Side-chain changes in a minibinder against a DUF3617 family protein

The starting design was an 87-residue helical minibinder, set against strands and loops of a DUF3617 family protein from a Deltaproteobacteria bacterium.

Target sequence: MLTTLLVLTLSAGTAFAEWTIRNDDHNSHELLKECGGKTEDWSIAGKVTKKLSIPAGATSCKITVKKTKTTCTVKDGESCTIDGSGKISKS

Starting binder sequence: SSVSPAAVAALERLYAKLTGRQRRDLRAEARRLIRKLGVTPDDASKIDKLTDELEDFLKARGVDITPDDMTANSALALAVEVYAEDQ

Predicted complex (target, then binder):
């Protein structure tokens, strides 16, 4: 079967756009992550920082802390911080 | 599917912090989690879940890693590697 091998080499493979979340609170937090119209539950432990993906086909993710209902929207290379009162904001 | 040089470099940075035994243990755990969670390289949210689980796995074993060491791109490259071995 003849396939277009050029596509595989020229695309240089897949990598994700990435964003960062830091939880400065001692408590863990339950989060809602919405990327490209898809929503999932997530959590982050107290005093933890994570570097996560933005799915292919999405340009941003919106993160909501369930307890405080505060949100942060991030694009490639951007960061969110949850403060000591559990409120998330762009950092 | 193929993975970019950037994702390969991310995995290589992670491996540089590990012994050969730790790399083997990480790969075995990755294989187990990929099967358990149904991870595919094109599913970013499952790759993020895999990333989180593998970070916890390494920290539980005393590996001193930062968020720049175990990233979604590291997990992506690792998943592609594991899939290539299983095929």
């Amino acid at each position: 079967m003849l396939t277009t091998l050029l596509v595989l080499t020229l695309s240089a493979g897949t990598a994700f756009a990435e964003w960062t979340i830091r939880n400065d609170d001692h408590n863990s937090h339950e989060l809602l992550k919405e990327c490209g119209g898809k929503t999932e539950d997530w959590s982050i432990a107290g005093k933890v920082t994570k570097k996560l993906s933005i799915p292919a086909g999405a340009t941003s993710c919106k993160i909501t802390v369930k307890k405080t209902k505060t949100t942060c929207t991030v694009k490639d290379g951007e960061s969110c911080t949850i403060d000591g009162s559990g409120k998330i904001s762009k950092s | 599917s193929s993975v970019s040089p950037a994702a390969v470099a991310a995995l290589e940075r992670l491996y540089a912090k590990l012994t050969g035994r730790q790399r083997r243990d990480l790969r075995a755990e990755a294989r187990r989690l990929i099967r358990k969670l149904g991870v595919t390289p094109d599913d970013a949210s499952k790759i993020d879940k895999l990333t989180d689980e593998l970070e916890d796995f390494l920290k539980a074993r005393g590996v001193d890693i930062t968020p720049d060491d175990m990233t979604a791109n590291s997990a992506l490259a690792l998943a592609v590697e594991v899939y290539a071995e299983d095929q």

All structures and effects on binding described here were computed, and none has been tested by experiment.

Binder Ser2 and Ser4 hydrogen-bonded to the backbone of target Thr14. Binder Ala44 and Ile47 of helix 3, with Asn73 and Leu76 of helix 4, gathered around target Phe16. The binder's acidic Asp48, Asp52, Glu55 and Asp68 paired with target Lys33, Lys50 and Lys51. Below, residues belong to the binder unless marked as the target's.

The first variant, A6R, replaced a helix 1 alanine that had no lasting contact with the target. Predicted binding got better, and the variant became the running best. Arg6 lay against target Ala15 and formed a salt bridge with target Asp76, so its length and positive charge probably supplied the gain.

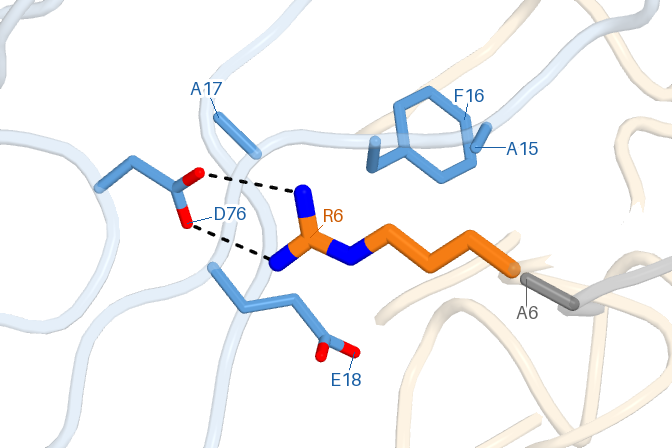
A6R near target Ala15, Glu18 and Asp76, with the old side chain gray, the new one orange and target residues blue. Throughout, dashed lines are the polar contacts of just the one model drawn; some don't hold up in repeat predictions, and the text doesn't count them.

P41S altered a loop proline that grazed target Phe16. The result was essentially no change in predicted binding, and proline stayed. Serine grazed the same ring, and Ala44 gained a backbone hydrogen bond to target Ser53. Position 41 seemed peripheral.

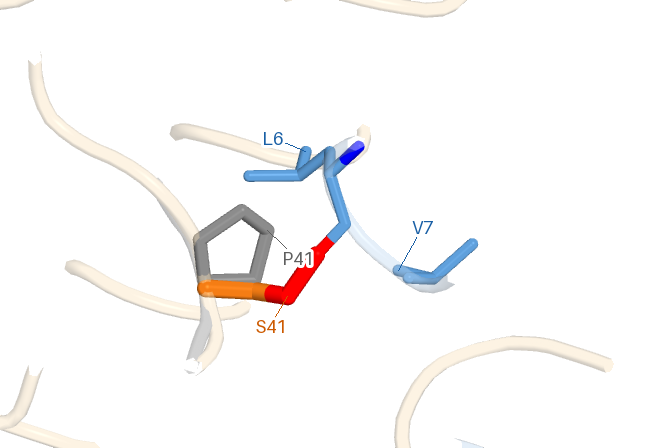
P41S near target Leu6 and Val7, with the old binder laid onto the new pose.

D48W replaced an aspartate that paired with target Lys33, rested on target Leu52 and hydrogen-bonded to the backbone and side chain of target Ser53. It was predicted to underperform the running best. No reliable pose emerged, but a bulky, uncharged ring presumably could not replace those polar bonds.

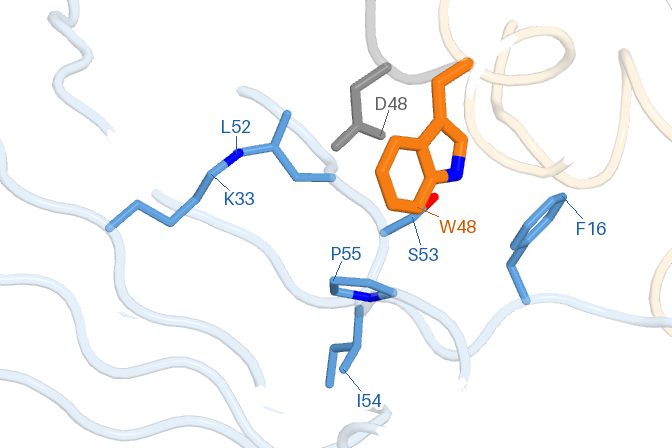
D48W among target Lys33, Leu52 and Ser53.

D25E/A79L changed residues in helices 2 and 4, neither in regular contact with the target. Modeled binding improved, and both changes were kept. The new side chains also stayed clear, while Thr71 lost a hydrogen bond to target Glu18 and Ala72 left target Ser53. The contacts did not explain the gain, and neither change was tried alone.

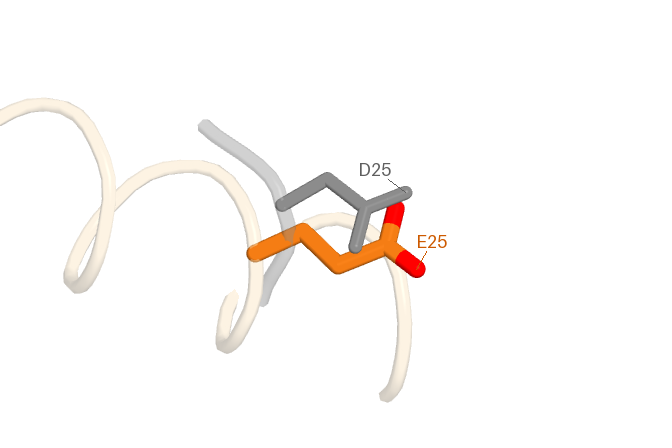
D25E, with no target residue near enough to draw.

V3Q/P67D changed two loop residues: Val3 brushed target Gly13 and Thr14, and Pro67 rested on target Thr49. The predicted outcome was a loss. Asp67 kept the proline's contact, but Gln3 held none, and Ser4 lost its hydrogen bonds to target Thr14. A loosened N-terminal segment may have contributed.

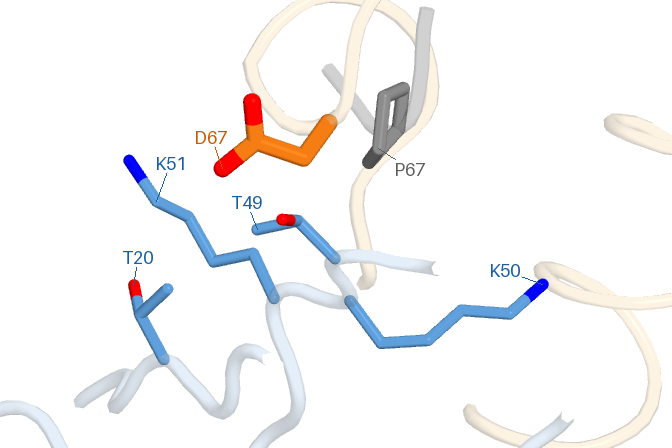
P67D beside target Thr49, Lys50 and Lys51.

In A44T/D68E, the original alanine touched target Phe16 and Pro55, and the aspartate paired with target Lys51. Predicted binding got worse. Both replacements preserved those contacts, although Asp48 no longer packed against target Ser53. Either larger side chain might have disturbed the fit.

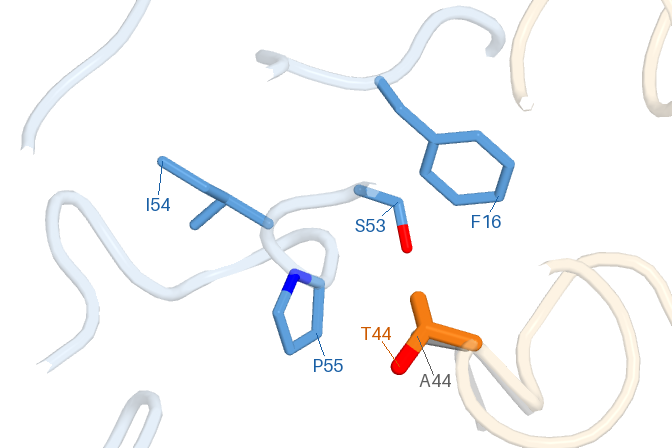
A44T near target Phe16, Ser53 and Pro55.

R6Y/N73H replaced the arginine paired with target Asp76 and an asparagine that hydrogen-bonded to target Glu18 and the backbone of target Phe16. The result was a large loss of predicted binding, with no dependable pose. Aromatic rings probably suited one or both polar sites poorly.

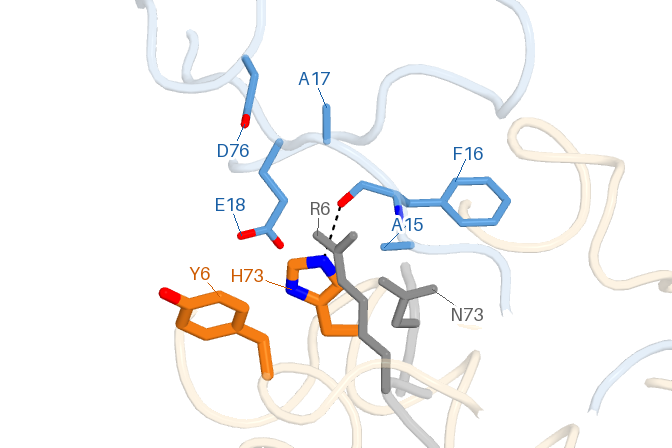
R6Y and N73H near target Phe16, Glu18 and Asp76.

A72F enlarged a helix 4 alanine whose backbone hydrogen-bonded to target Glu18. In the prediction it fell far below the running best. The complex could not be modeled with confidence, but the site may have lacked room for a phenyl ring.

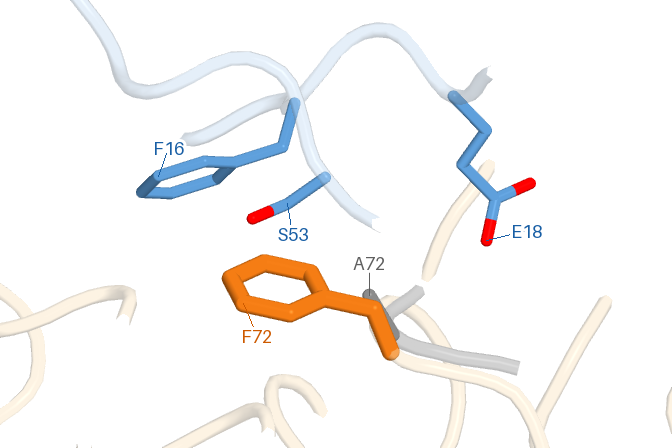
A72F beside target Phe16, Glu18 and Ser53.

D48E/E55D lengthened the acid bonded to target Lys33 and Ser53 and shortened one that by then only brushed target Lys50. Computed binding suffered. Glu48 kept the salt bridge but lost the bond to the target's backbone, and Asp55 made no sustained contact. The backbones of Ala72 and Asn73 also released target Glu18. With charge conserved, side-chain length was the likely cause.

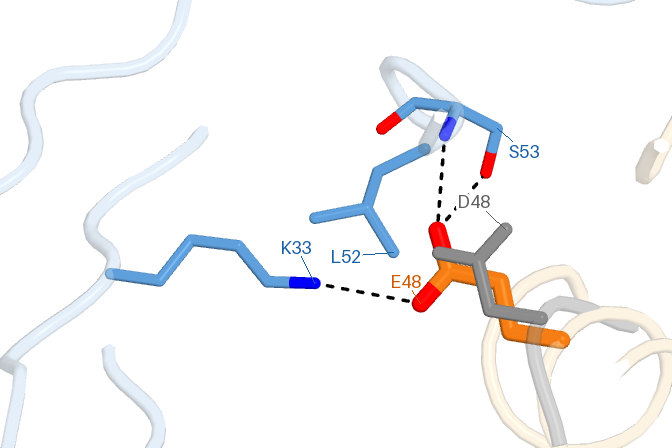
D48E, from the paired change, with target Lys33, Leu52 and Ser53.

D48E was then made alone, replacing the same partner of target Lys33 and Ser53. The outcome for predicted binding was again a loss. Glu48 retained the polar bonds but not the packing on target Leu52 and Ser53. Ser45 lost its hydrogen bond to target Glu40, and both backbone bonds to target Glu18 disappeared again. One extra methylene apparently upset the spacing across the interface.

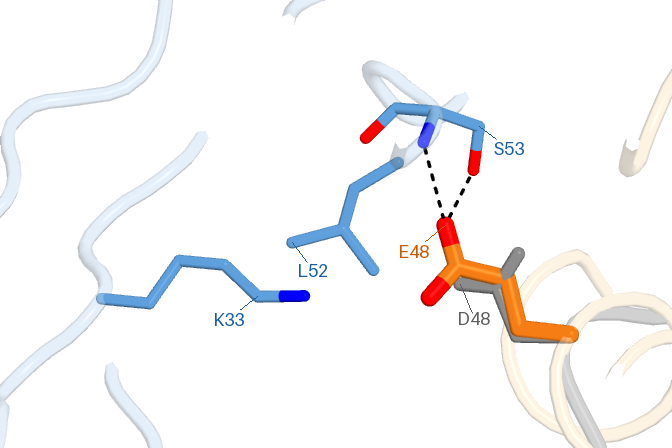
D48E alone near target Lys33, Leu52 and Ser53, with the old binder superimposed on the new pose.

A7E replaced a helix 1 alanine in faint contact with target Thr14. Modeled binding got worse. Glu7 reached target Ala15, but the binder shifted, breaking hydrogen bonds from Ser4 to target Thr14 and from Asn73 to target Glu18. These losses probably outweighed the added contact.

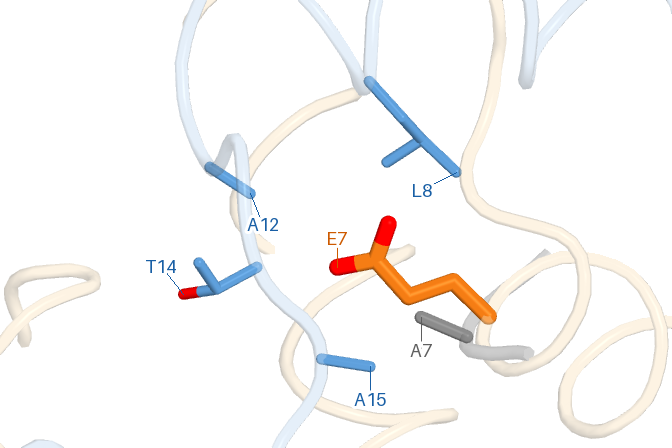
A7E near target Thr14 and Ala15, with the old binder overlaid on the new pose.

L76W enlarged a leucine lying across target Thr14, Ala15 and Phe16. The result was weaker predicted binding. Tryptophan missed target Ala15, the pose moved, and Ser4 lost its backbone pairing with target Thr14. The rigid ring seemed to fit this loop less well than leucine.

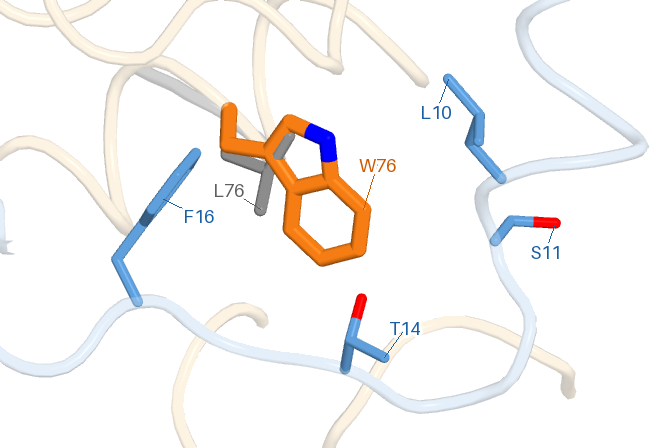
L76W near target Thr14 and Phe16, with the old binder laid onto the new pose.

S2N/A72P changed two residues that bonded through their backbones, Ser2 to target Thr14 and Ala72 to target Glu18. It was predicted to outperform the running best by far, and both changes were carried forward. Asn2 added contact with target Gly13 and another hydrogen bond to target Thr14. Pro72 nestled among target Glu18, Lys51, Leu52 and Ser53, and Thr71 regained its bond to target Glu18. Proline's compact ring may have filled the site while steadying the start of helix 4, though this variant could not separate the two changes.

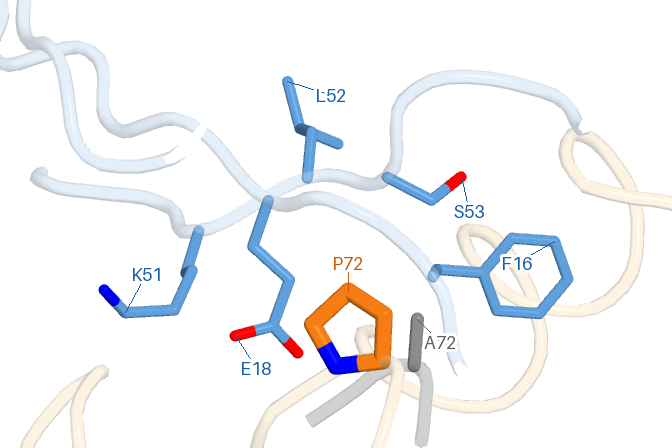
A72P among target Glu18, Lys51, Leu52 and Ser53.

A44Q/I47V changed two neighbors of target Phe16; Ala44 also touched target Pro55 and bonded through its backbone to target Ser53. Predicted binding suffered greatly. The packing partners remained, but Gln44 lacked that backbone bond. Crowding at 44, thinner packing at 47, or both could have been responsible, although the contacts changed little for so large a loss.

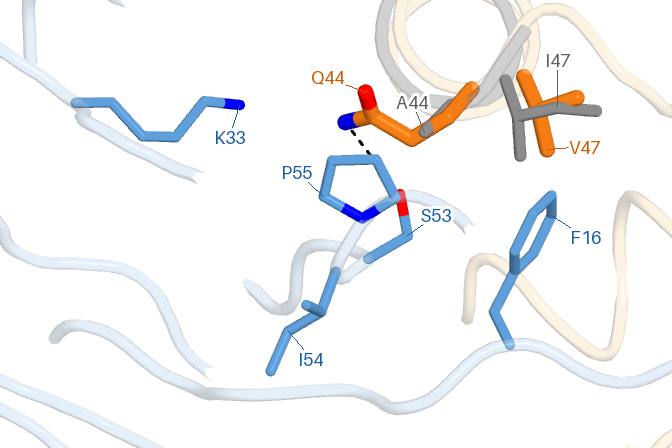
A44Q and I47V around target Phe16, Ser53 and Pro55.

N2S/D68N restored serine beside target Gly13 and Thr14 and neutralized the partner of target Lys51. The predicted outcome was about the same, so the running best stood. Ser2 only skimmed the target, and Asn68 exchanged the salt bridge for a hydrogen bond. This suggested that the charge at 68 was dispensable, and hinted without proof that Pro72 mattered more than Asn2.

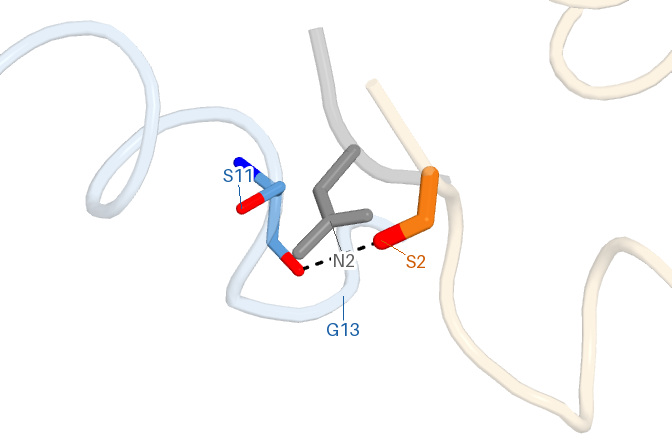
N2S near target Ser11 and Gly13.

A44R/P72G replaced the alanine against target Phe16 and Pro55 and the proline against target Glu18 and Lys51 through Ser53. Predicted binding got far worse, and no trustworthy pose was found. Arginine may have crowded its site, while glycine would have given up both packing and rigidity.

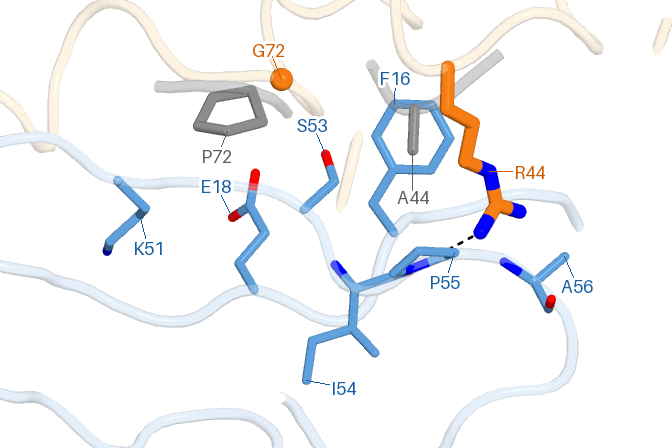
A44R and P72G near target Phe16, Glu18, Ser53 and Pro55.

The best design overall carried S2N/A6R/D25E/A72P/A79L. It had a confidently modeled interface and was predicted to bind far better than the start.

Final binder sequence: SNVSPRAVAALERLYAKLTGRQRRELRAEARRLIRKLGVTPDDASKIDKLTDELEDFLKARGVDITPDDMTPNSALALLVEVYAEDQ

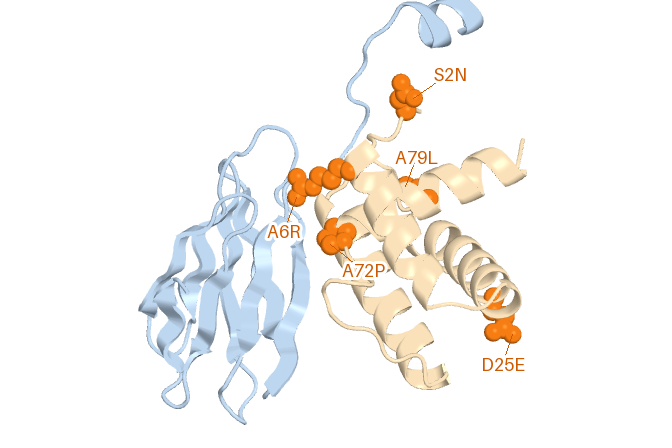
The final complex, with the target pale blue, the binder pale orange and side chains that differ from the start as orange spheres.

The predictions favored a binder that surrounded target Phe16 with Ala44, Ile47, Asn73 and Leu76, held the backbone of target Thr14 through Ser4, and faced the target's lysines with acidic or polar groups. They preferred a short acid at 48 for target Lys33 and Ser53, and a long, positive arginine at 6 for target Asp76. Near target Glu18, they favored compact Pro72 beside hydrogen-bonding Asn73. They disfavored large aromatic rings at 48, 72 and 76 and glutamate at 7 or 48. On the less certain evidence of paired changes, they also argued against enlarging Ala44, trimming Ile47, replacing Asn73 with histidine or putting glycine at 72.